The target is a DUF1659 domain-containing protein from Priestia koreensis.

Target sequence: MAAKYLVERQIRLVFDQGVNAEGKPVYKSKTIRNIASDATPEQMVSVAQALESLQSLPLNRIESPENYQISVN

Starting minibinder sequence: MREVGKIYKVKLDFKKGKTMYIKALILKEGVETILIISQKNKKPVEVPMDFKFSQLGIGLKDILNMFEDDLEKESLKKLKKMIKKVLNN

This is the structural model for those sequences.
């Protein structure tokens, strides 16, 4: 039987970077890796807001990607 | 509870005049790093890190990658040295 193992949780900050020549939104993302599995959304927001305040681009959204490894028994 | 083995500290000055303090706590078993990020007149924020990963200083590299263009030159040098120290013996 195959199994799924959580390898890593992340916080991905997506910042607004304006629009391109075609008028479409452009985003810049920054990622903090290896976040503990017990991290709360409140902690993630606090970290994201602290980091946003240290640079110039406005924060568009916060994402929490999860990476899994698939294995066979 | 895990015991703290090593503590690394750095003060990072930003070109905009803001300051970030980073304290990296490496646990004695060497499998977890806790970063504490603080700014003047703001509540400190912990970045919780997975216990599988502690000796490579990944959180410090994330800070470097996020802010290398925003840090004063001397602070950038200090951060790079700290990362190197954490990665090397």
């Amino acid at each position: 039987m195959a199994a799924k193992y959580l390898v890593e949780r992340q916080i991905r900050l997506v910042f607004d970077q304006g629009v391109n020549a075609e008028g479409k939104p452009v985003y810049k993302s920054k990622t903090i890796r290896n976040i503990a599995s017990d991290a709360t959304p409140e902690q993630m927001v606090s970290v994201a807001q602290a980091l946003e305040s240290l640079q110039s681009l406005p924060l568009n959204r916060i994402e929490s990607p999860e990476n899994y490894q698939i294995s066979v028994n | 509870m895990r015991e703290v083995g090593k503590i690394y500290k750095v003060k990072l000055d930003f070109k905009k005049g803001k300051t970030m303090y980073i304290k990296a706590l490496i646990l004695k078993e060497g499998v977890e790093t806790i970063l504490i990020i603080s700014q003047k007149n703001k509540k400190p924020v912990e970045v919780p890190m997975d216990f599988k990963f502690s000796q490579l200083g990944i959180g410090l590299k994330d800070i470097l990658n996020m802010f290398e263009d925003d840090l004063e030159k001397e602070s950038l040098k200090k951060l790079k040295k700290m990362i190197k120290k954490v990665l090397n013996n």

Every structure and outcome here comes from computed predictions, and none from measurement.

What does p.Met49Thr/p.Asp62Arg do to the starting binder? Predicted affinity falls, so the starting design remains the current lead. Asp62, on the binder's first helix, forms a salt bridge with target Arg33, while Met49 on its fourth strand only grazes the target. The variant cannot be placed reliably. Repulsion between the two arginines is a plausible cause, though the step does not separate the changes.

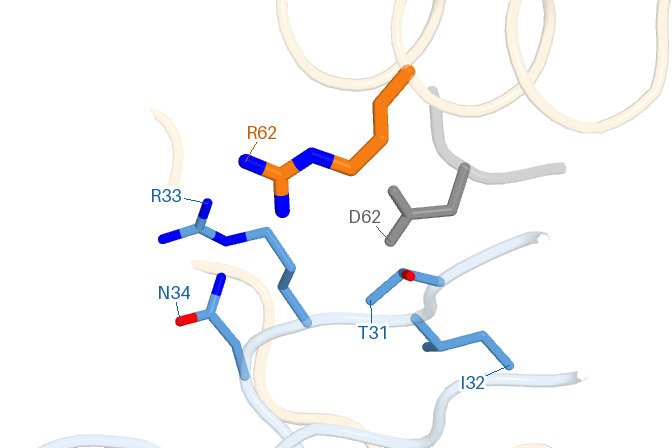
p.Asp62Arg near target Thr31, Ile32, Arg33 and Asn34, with the old side chain gray, the new one orange and target residues blue. These views use one predicted model apiece and draw its polar contacts as dashes; some don't hold up in repeat predictions, and the text doesn't count them.

How does p.Glu29Lys/p.Ile58Phe fare? It comes out ahead in the prediction and becomes the current lead. Binder loop position 29 makes no lasting contact with either side chain. On the helix, Ile58 brushes target Arg33 and Asn34, and Phe58 only Asn34. Binder Met66 gains packing against target Leu13, but the changed residues' own contacts do not explain the result.

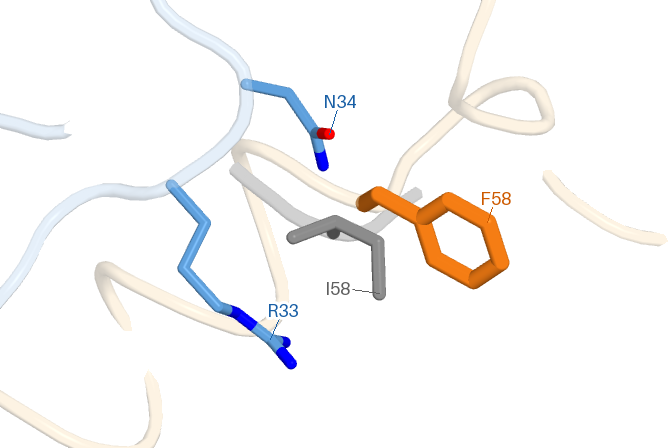
p.Ile58Phe beside target Arg33 and Asn34.

What follows from p.Lys18Arg/p.Asp62Ala? The result is a large predicted loss, and both changes are dropped. In the current lead, Lys18 on the second strand hydrogen-bonds to the backbone of target Ser53 and rests against Leu54. No dependable arrangement emerges for the variant. Alanine cannot keep the salt bridge to target Arg33, which again suggests that binder Asp62 matters, although Arg18 may share the blame.

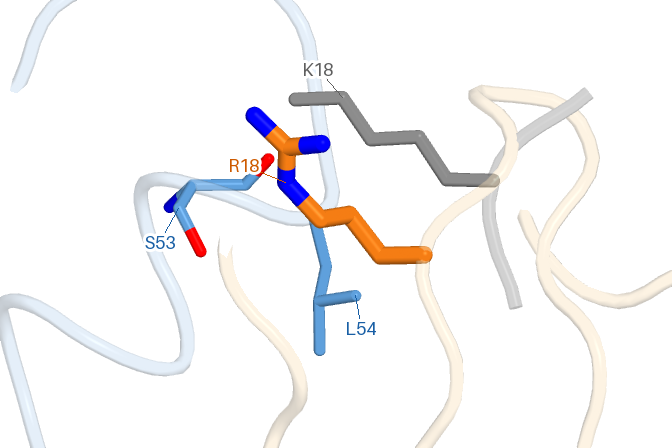
p.Lys18Arg near target Ser53 and Leu54, with the variant laid onto the earlier pose.

Where does p.Phe14Leu/p.Val47Ile take the design? Predicted affinity rises, and both changes are carried forward. On the first strand, Leu14 keeps the phenylalanine's contact with target Leu54. On the fourth, binder Val47 packs only against the target's own Val47, whereas isoleucine also reaches target Ile35, Ala39, Gln43 and Met44. Its extra carbon seems to fill this largely nonpolar patch better, though either change could contribute. Binder Pro48 meanwhile loses its packing against target Gln43.

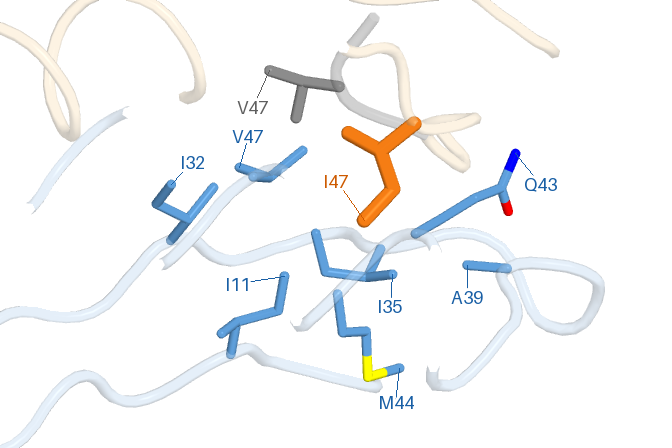
p.Val47Ile among target Ile11, Ile32, Ile35, Ala39, Gln43, Met44 and Val47.

What is the effect of p.Met66Gln on the helix? It is predicted to be very harmful and is discarded. Binder Met66 lies against target Leu13, Lys30, Ile32 and Leu51, and with glutamine the model finds no convincing fit. The two side chains are similar in length, so the likely problem is chemistry: a polar amide is costly to bury among mostly hydrophobic neighbors.

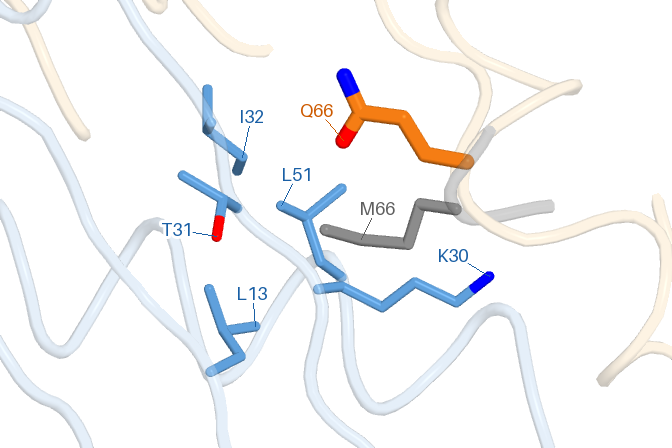
p.Met66Gln among target Leu13, Lys30, Thr31, Ile32 and Leu51.

How does the fourth strand respond to p.Pro48Leu? Predicted affinity falls sharply, so proline stays. Binder Pro48 shares a backbone hydrogen bond with target Ala36 and nestles against Ala36, Asp38 and Ala39. The leucine variant's placement is uncertain. The compact ring may suit this target loop, at least in the present design.

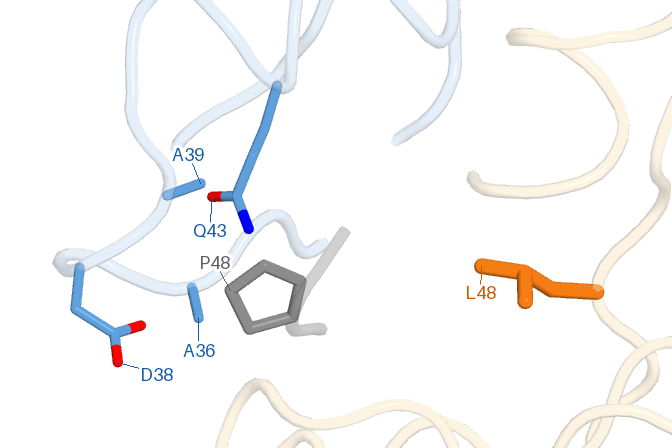
p.Pro48Leu near target Ala36, Asp38, Ala39 and Gln43, with the variant laid onto the earlier pose.

What happens with p.Glu46Ile/p.Phe67Gln? It comes out far behind in the prediction, leaving the current lead in place. Binder Glu46, on the fourth strand, only skims target Gln43 and Val47, but Phe67 on the helix presses against target Leu51, Leu54 and Gln55. The variant yields no trustworthy complex. Putting an amide beside those leucines is the likelier cause, though it is not tested alone.

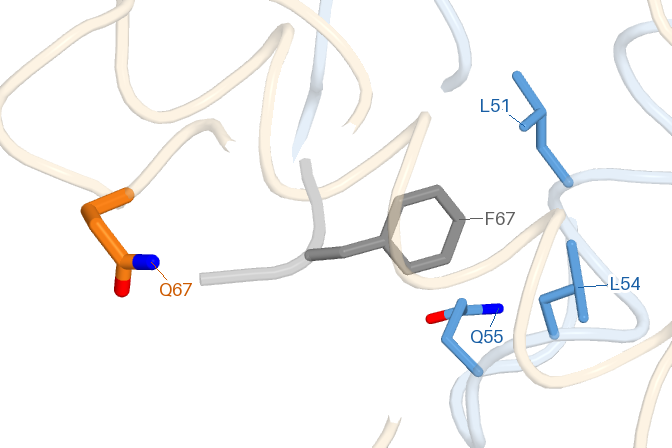
p.Phe67Gln near target Leu51, Leu54 and Gln55, with the variant laid onto the earlier pose.

What about p.Thr33Ile, on the third strand? It brings a predicted gain and joins the current lead. Neither side chain holds a contact with the target, so the effect is presumably indirect, perhaps through the binder's own packing. Binder Lys16 now meets target Leu54, binder Ile37 meets target Ala50, and binder Asp70 forms a salt bridge with target Lys30. In exchange, binder Met20 leaves target Leu54, and target Ser53 loses its hydrogen bond with binder Gln39 and the one between its backbone and binder Lys18.

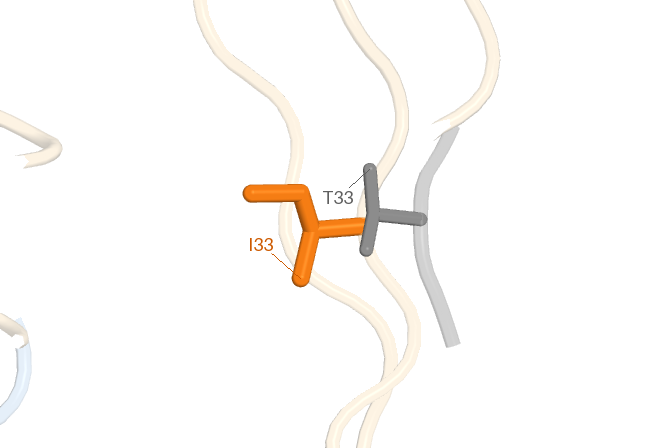
p.Thr33Ile, with no target residue close enough to be drawn.

How does p.Lys18Thr/p.Ile47Trp compare? Predicted affinity falls steeply, and neither change is kept. Binder Thr18 still touches target Leu54 but lacks the lysine's hydrogen bond to Ser53. Binder Trp47 keeps target Ile11 and Val47 and adds Ile32, yet gives up Ile35, Ala39, Gln43 and Met44. The backbone bond from binder Pro48 to target Ala36 also disappears, suggesting that the bulky ring pries the strand away.

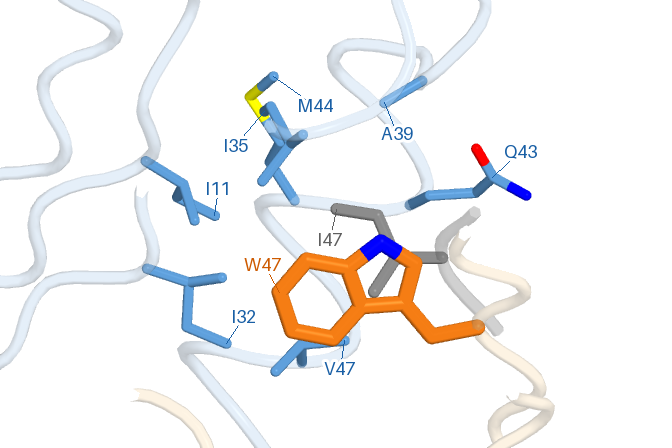
p.Ile47Trp among target Ile11, Ile32, Ile35, Ala39, Gln43, Met44 and Val47.

What does p.Pro48Leu/p.Asp70Glu bring? The pair is predicted to be harmless but offers no advantage, so the current lead stands. Binder Leu48 keeps the backbone bond to target Ala36. On the helix, Glu70 trades the salt bridge with target Lys30 for packing against Gln55 and Ser56 and hydrogen bonds to Ser56, while binder Ile47 loses some packing. Leucine at 48 was very costly earlier, so Glu70 or the intervening p.Thr33Ile may compensate for it.

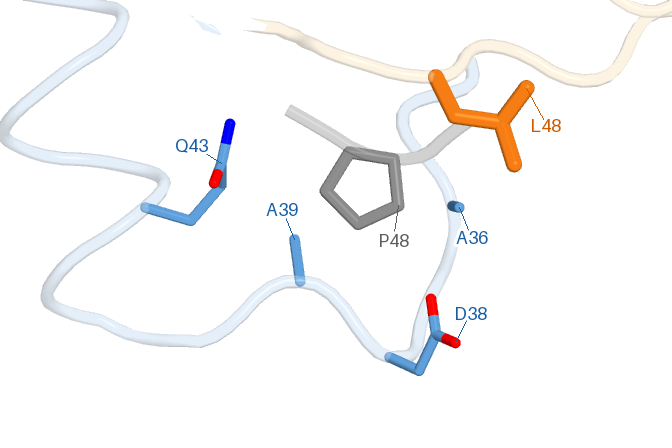
p.Pro48Leu beside target Ala36, Asp38, Ala39 and Gln43.

How does p.Gln39Glu/p.Pro48Ser turn out? It is a predicted loss and is set aside. Binder loop residue Gln39 lightly touches target Ala50 and Ser53, and glutamate loses even that. Binder Ser48 preserves the backbone bond to target Ala36 but not the packing against Ala36 and Ala39. A small polar side chain may cover this loop poorly, though the new charge at 39 could also matter.

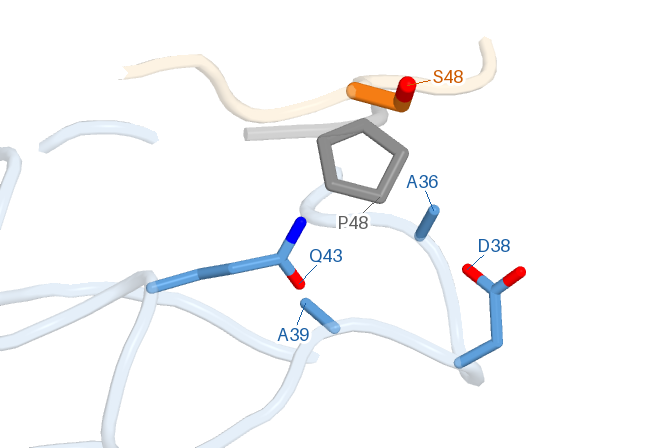
p.Pro48Ser beside target Ala36, Asp38, Ala39 and Gln43.

What comes of p.Phe67Met? Predicted affinity is about level, and phenylalanine is retained. Either binder side chain packs against target Leu51, and the variant adds a hydrogen bond from binder Asp70 to target Gln55. Together with the earlier glutamine variant, this suggests that position 67 needs hydrophobic bulk more than an aromatic ring.

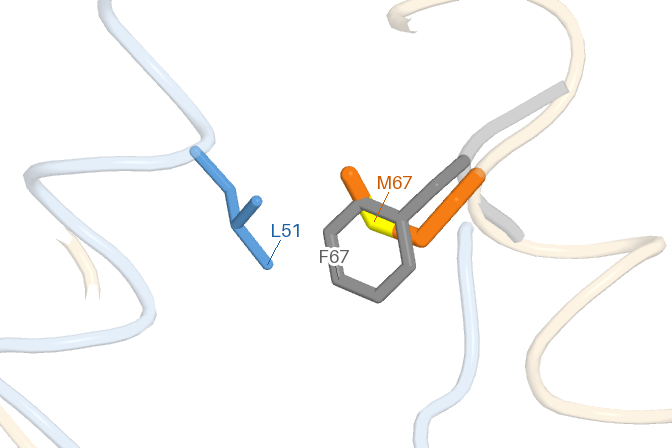
p.Phe67Met beside target Leu51.

What if p.Leu14Phe restores the starting residue? The reversal is predicted to be harmful, so leucine stays. Both residues contact target Leu54, but with phenylalanine, binder Ile47 loses target Ile11, Ile35 and Ala39, even as binder Lys16 gains target Gln55. The larger ring may alter how the binder sits. This step isolates position 14 and supports a contribution from leucine itself.

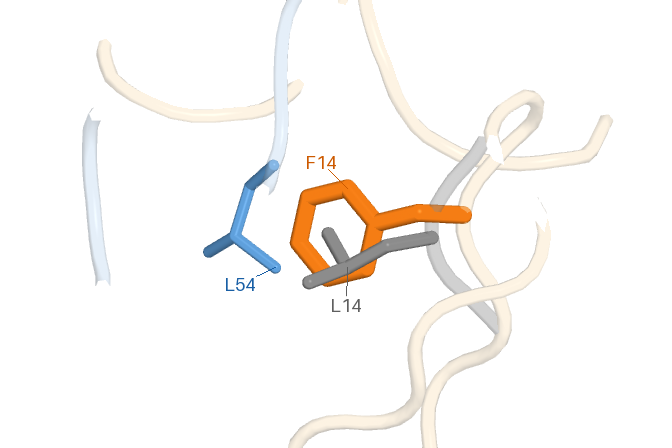
p.Leu14Phe beside target Leu54, with the old binder laid onto the new pose.

How do the adjacent changes p.Pro48Trp/p.Met49Ser perform? They come out far behind in the prediction and are rejected. In the current lead, Pro48 fits against target Ala36 and Ala39, while Met49 skirts the target from Ile32 to Ala36. The variant has no well-defined position on the target. Tryptophan may crowd the loop, or serine may weaken the strand.

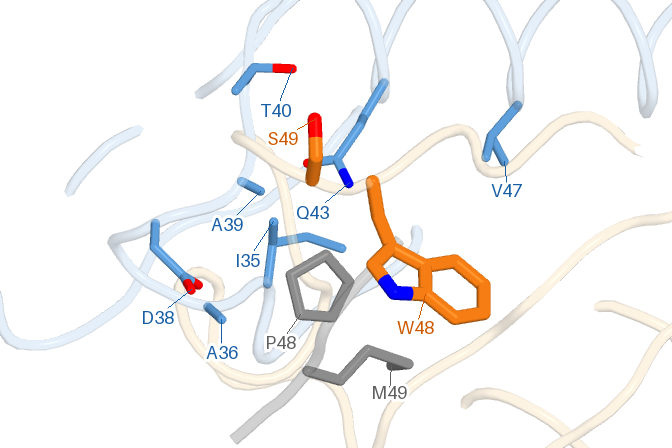
p.Pro48Trp/p.Met49Ser near target Ile35, Ala36, Asp38, Ala39, Thr40, Gln43 and Val47, with the variant laid onto the earlier pose.

What does p.Ile47Phe do? Predicted affinity falls, and isoleucine remains. Binder Phe47 reaches most of the same patch but misses target Ala39. Elsewhere, binder Ile37 leaves target Leu51, and binder Asp70 loses its salt bridge to target Lys30. A flat, rigid ring apparently fits here only at the expense of other contacts.

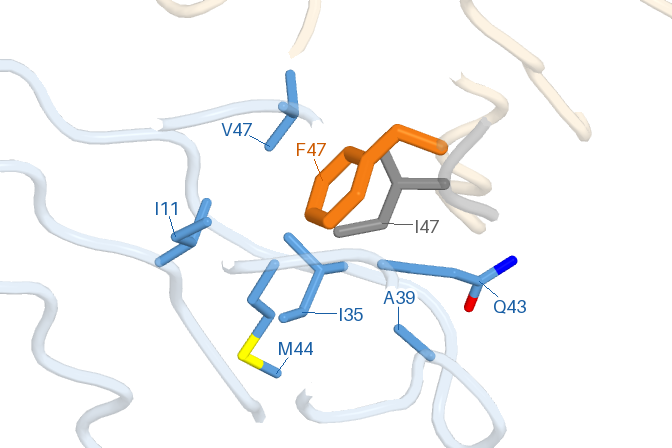
p.Ile47Phe among target Ile11, Ile35, Ala39, Gln43, Met44 and Val47.

Where does p.Met49Pro leave the design? It gives a large predicted loss and is not adopted. The methionine's faint contacts vanish and the binder shifts, separating its Val45 from target Ser46 and its Ile37 from target Leu51. Proline restricts the backbone and lacks an amide hydrogen, so it probably distorts the strand between binder Pro48 and Asp50, which both bond to the target's backbone in the current lead.

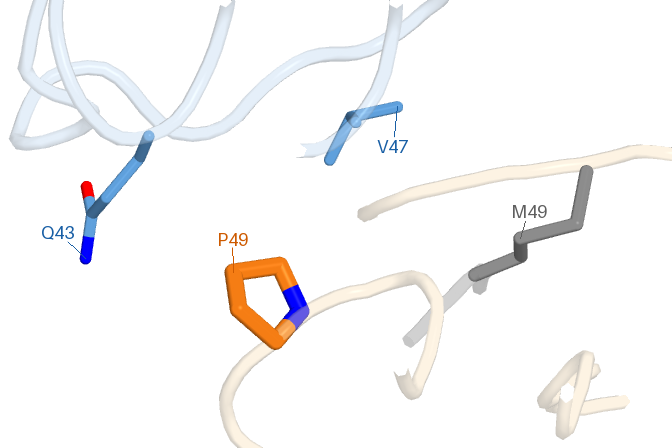
p.Met49Pro with target Gln43 and Val47, the old binder laid onto the new pose.

How does p.Ile47Met/p.Asp70Leu fare? It comes out about even in the prediction, so the current lead is unchanged. Binder Met47 holds target Ile35, Gln43, Met44 and Val47 but releases Ile11 and Ala39. Binder Leu70 gives up the salt bridge to target Lys30 and lies against Leu51, Leu54 and Gln55. The added packing may offset the losses, or each change may simply be tolerated.

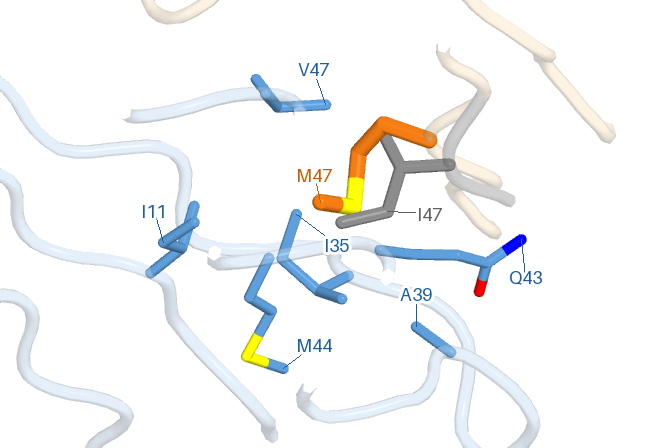
p.Ile47Met among target Ile11, Ile35, Ala39, Gln43, Met44 and Val47.

The best design overall carries p.Phe14Leu/p.Glu29Lys/p.Thr33Ile/p.Val47Ile/p.Ile58Phe. It comes out far ahead of the start in the prediction, with an interface modelled at moderate confidence.

Final sequence: MREVGKIYKVKLDLKKGKTMYIKALILKKGVEIILIISQKNKKPVEIPMDFKFSQLGFGLKDILNMFEDDLEKESLKKLKKMIKKVLNN

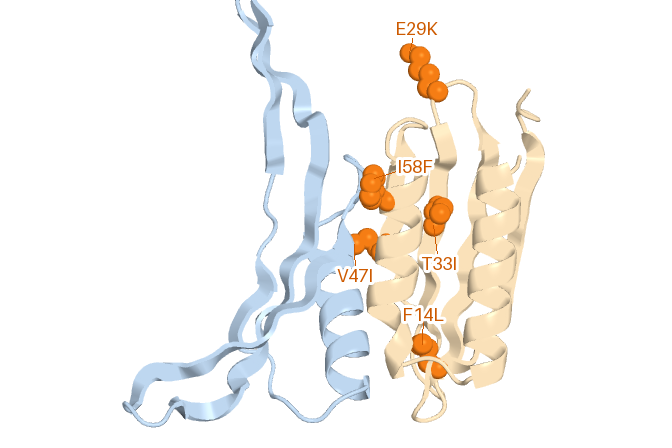
The whole final complex, with the target pale blue, the binder pale orange and side chains that differ from the start as orange spheres.

Against this target, the predictions favor hydrophobic side chains of well-matched size. On the binder, that means isoleucine at 47 for the patch around target Ile35, Met44 and Val47, leucine at 14 for target Leu54, methionine at 66 for target Lys30 and Ile32, and phenylalanine or methionine at 67 for target Leu51. Binder Ile33 appears to help indirectly. The predictions also favor a fourth strand whose Pro48 and Asp50 bond to the backbone of target Ala36 and Asn34, and, judging from paired changes only, an aspartate at 62 facing target Arg33. Binder position 70 seems more permissive.

The things to avoid on the binder are glutamine at 66 and probably 67, aromatic rings at 14 and 47, proline at 49, and probably any loss of the negative charge at 62. Replacing Pro48 is risky, since it is predicted to be harmless in only one of the combinations tried.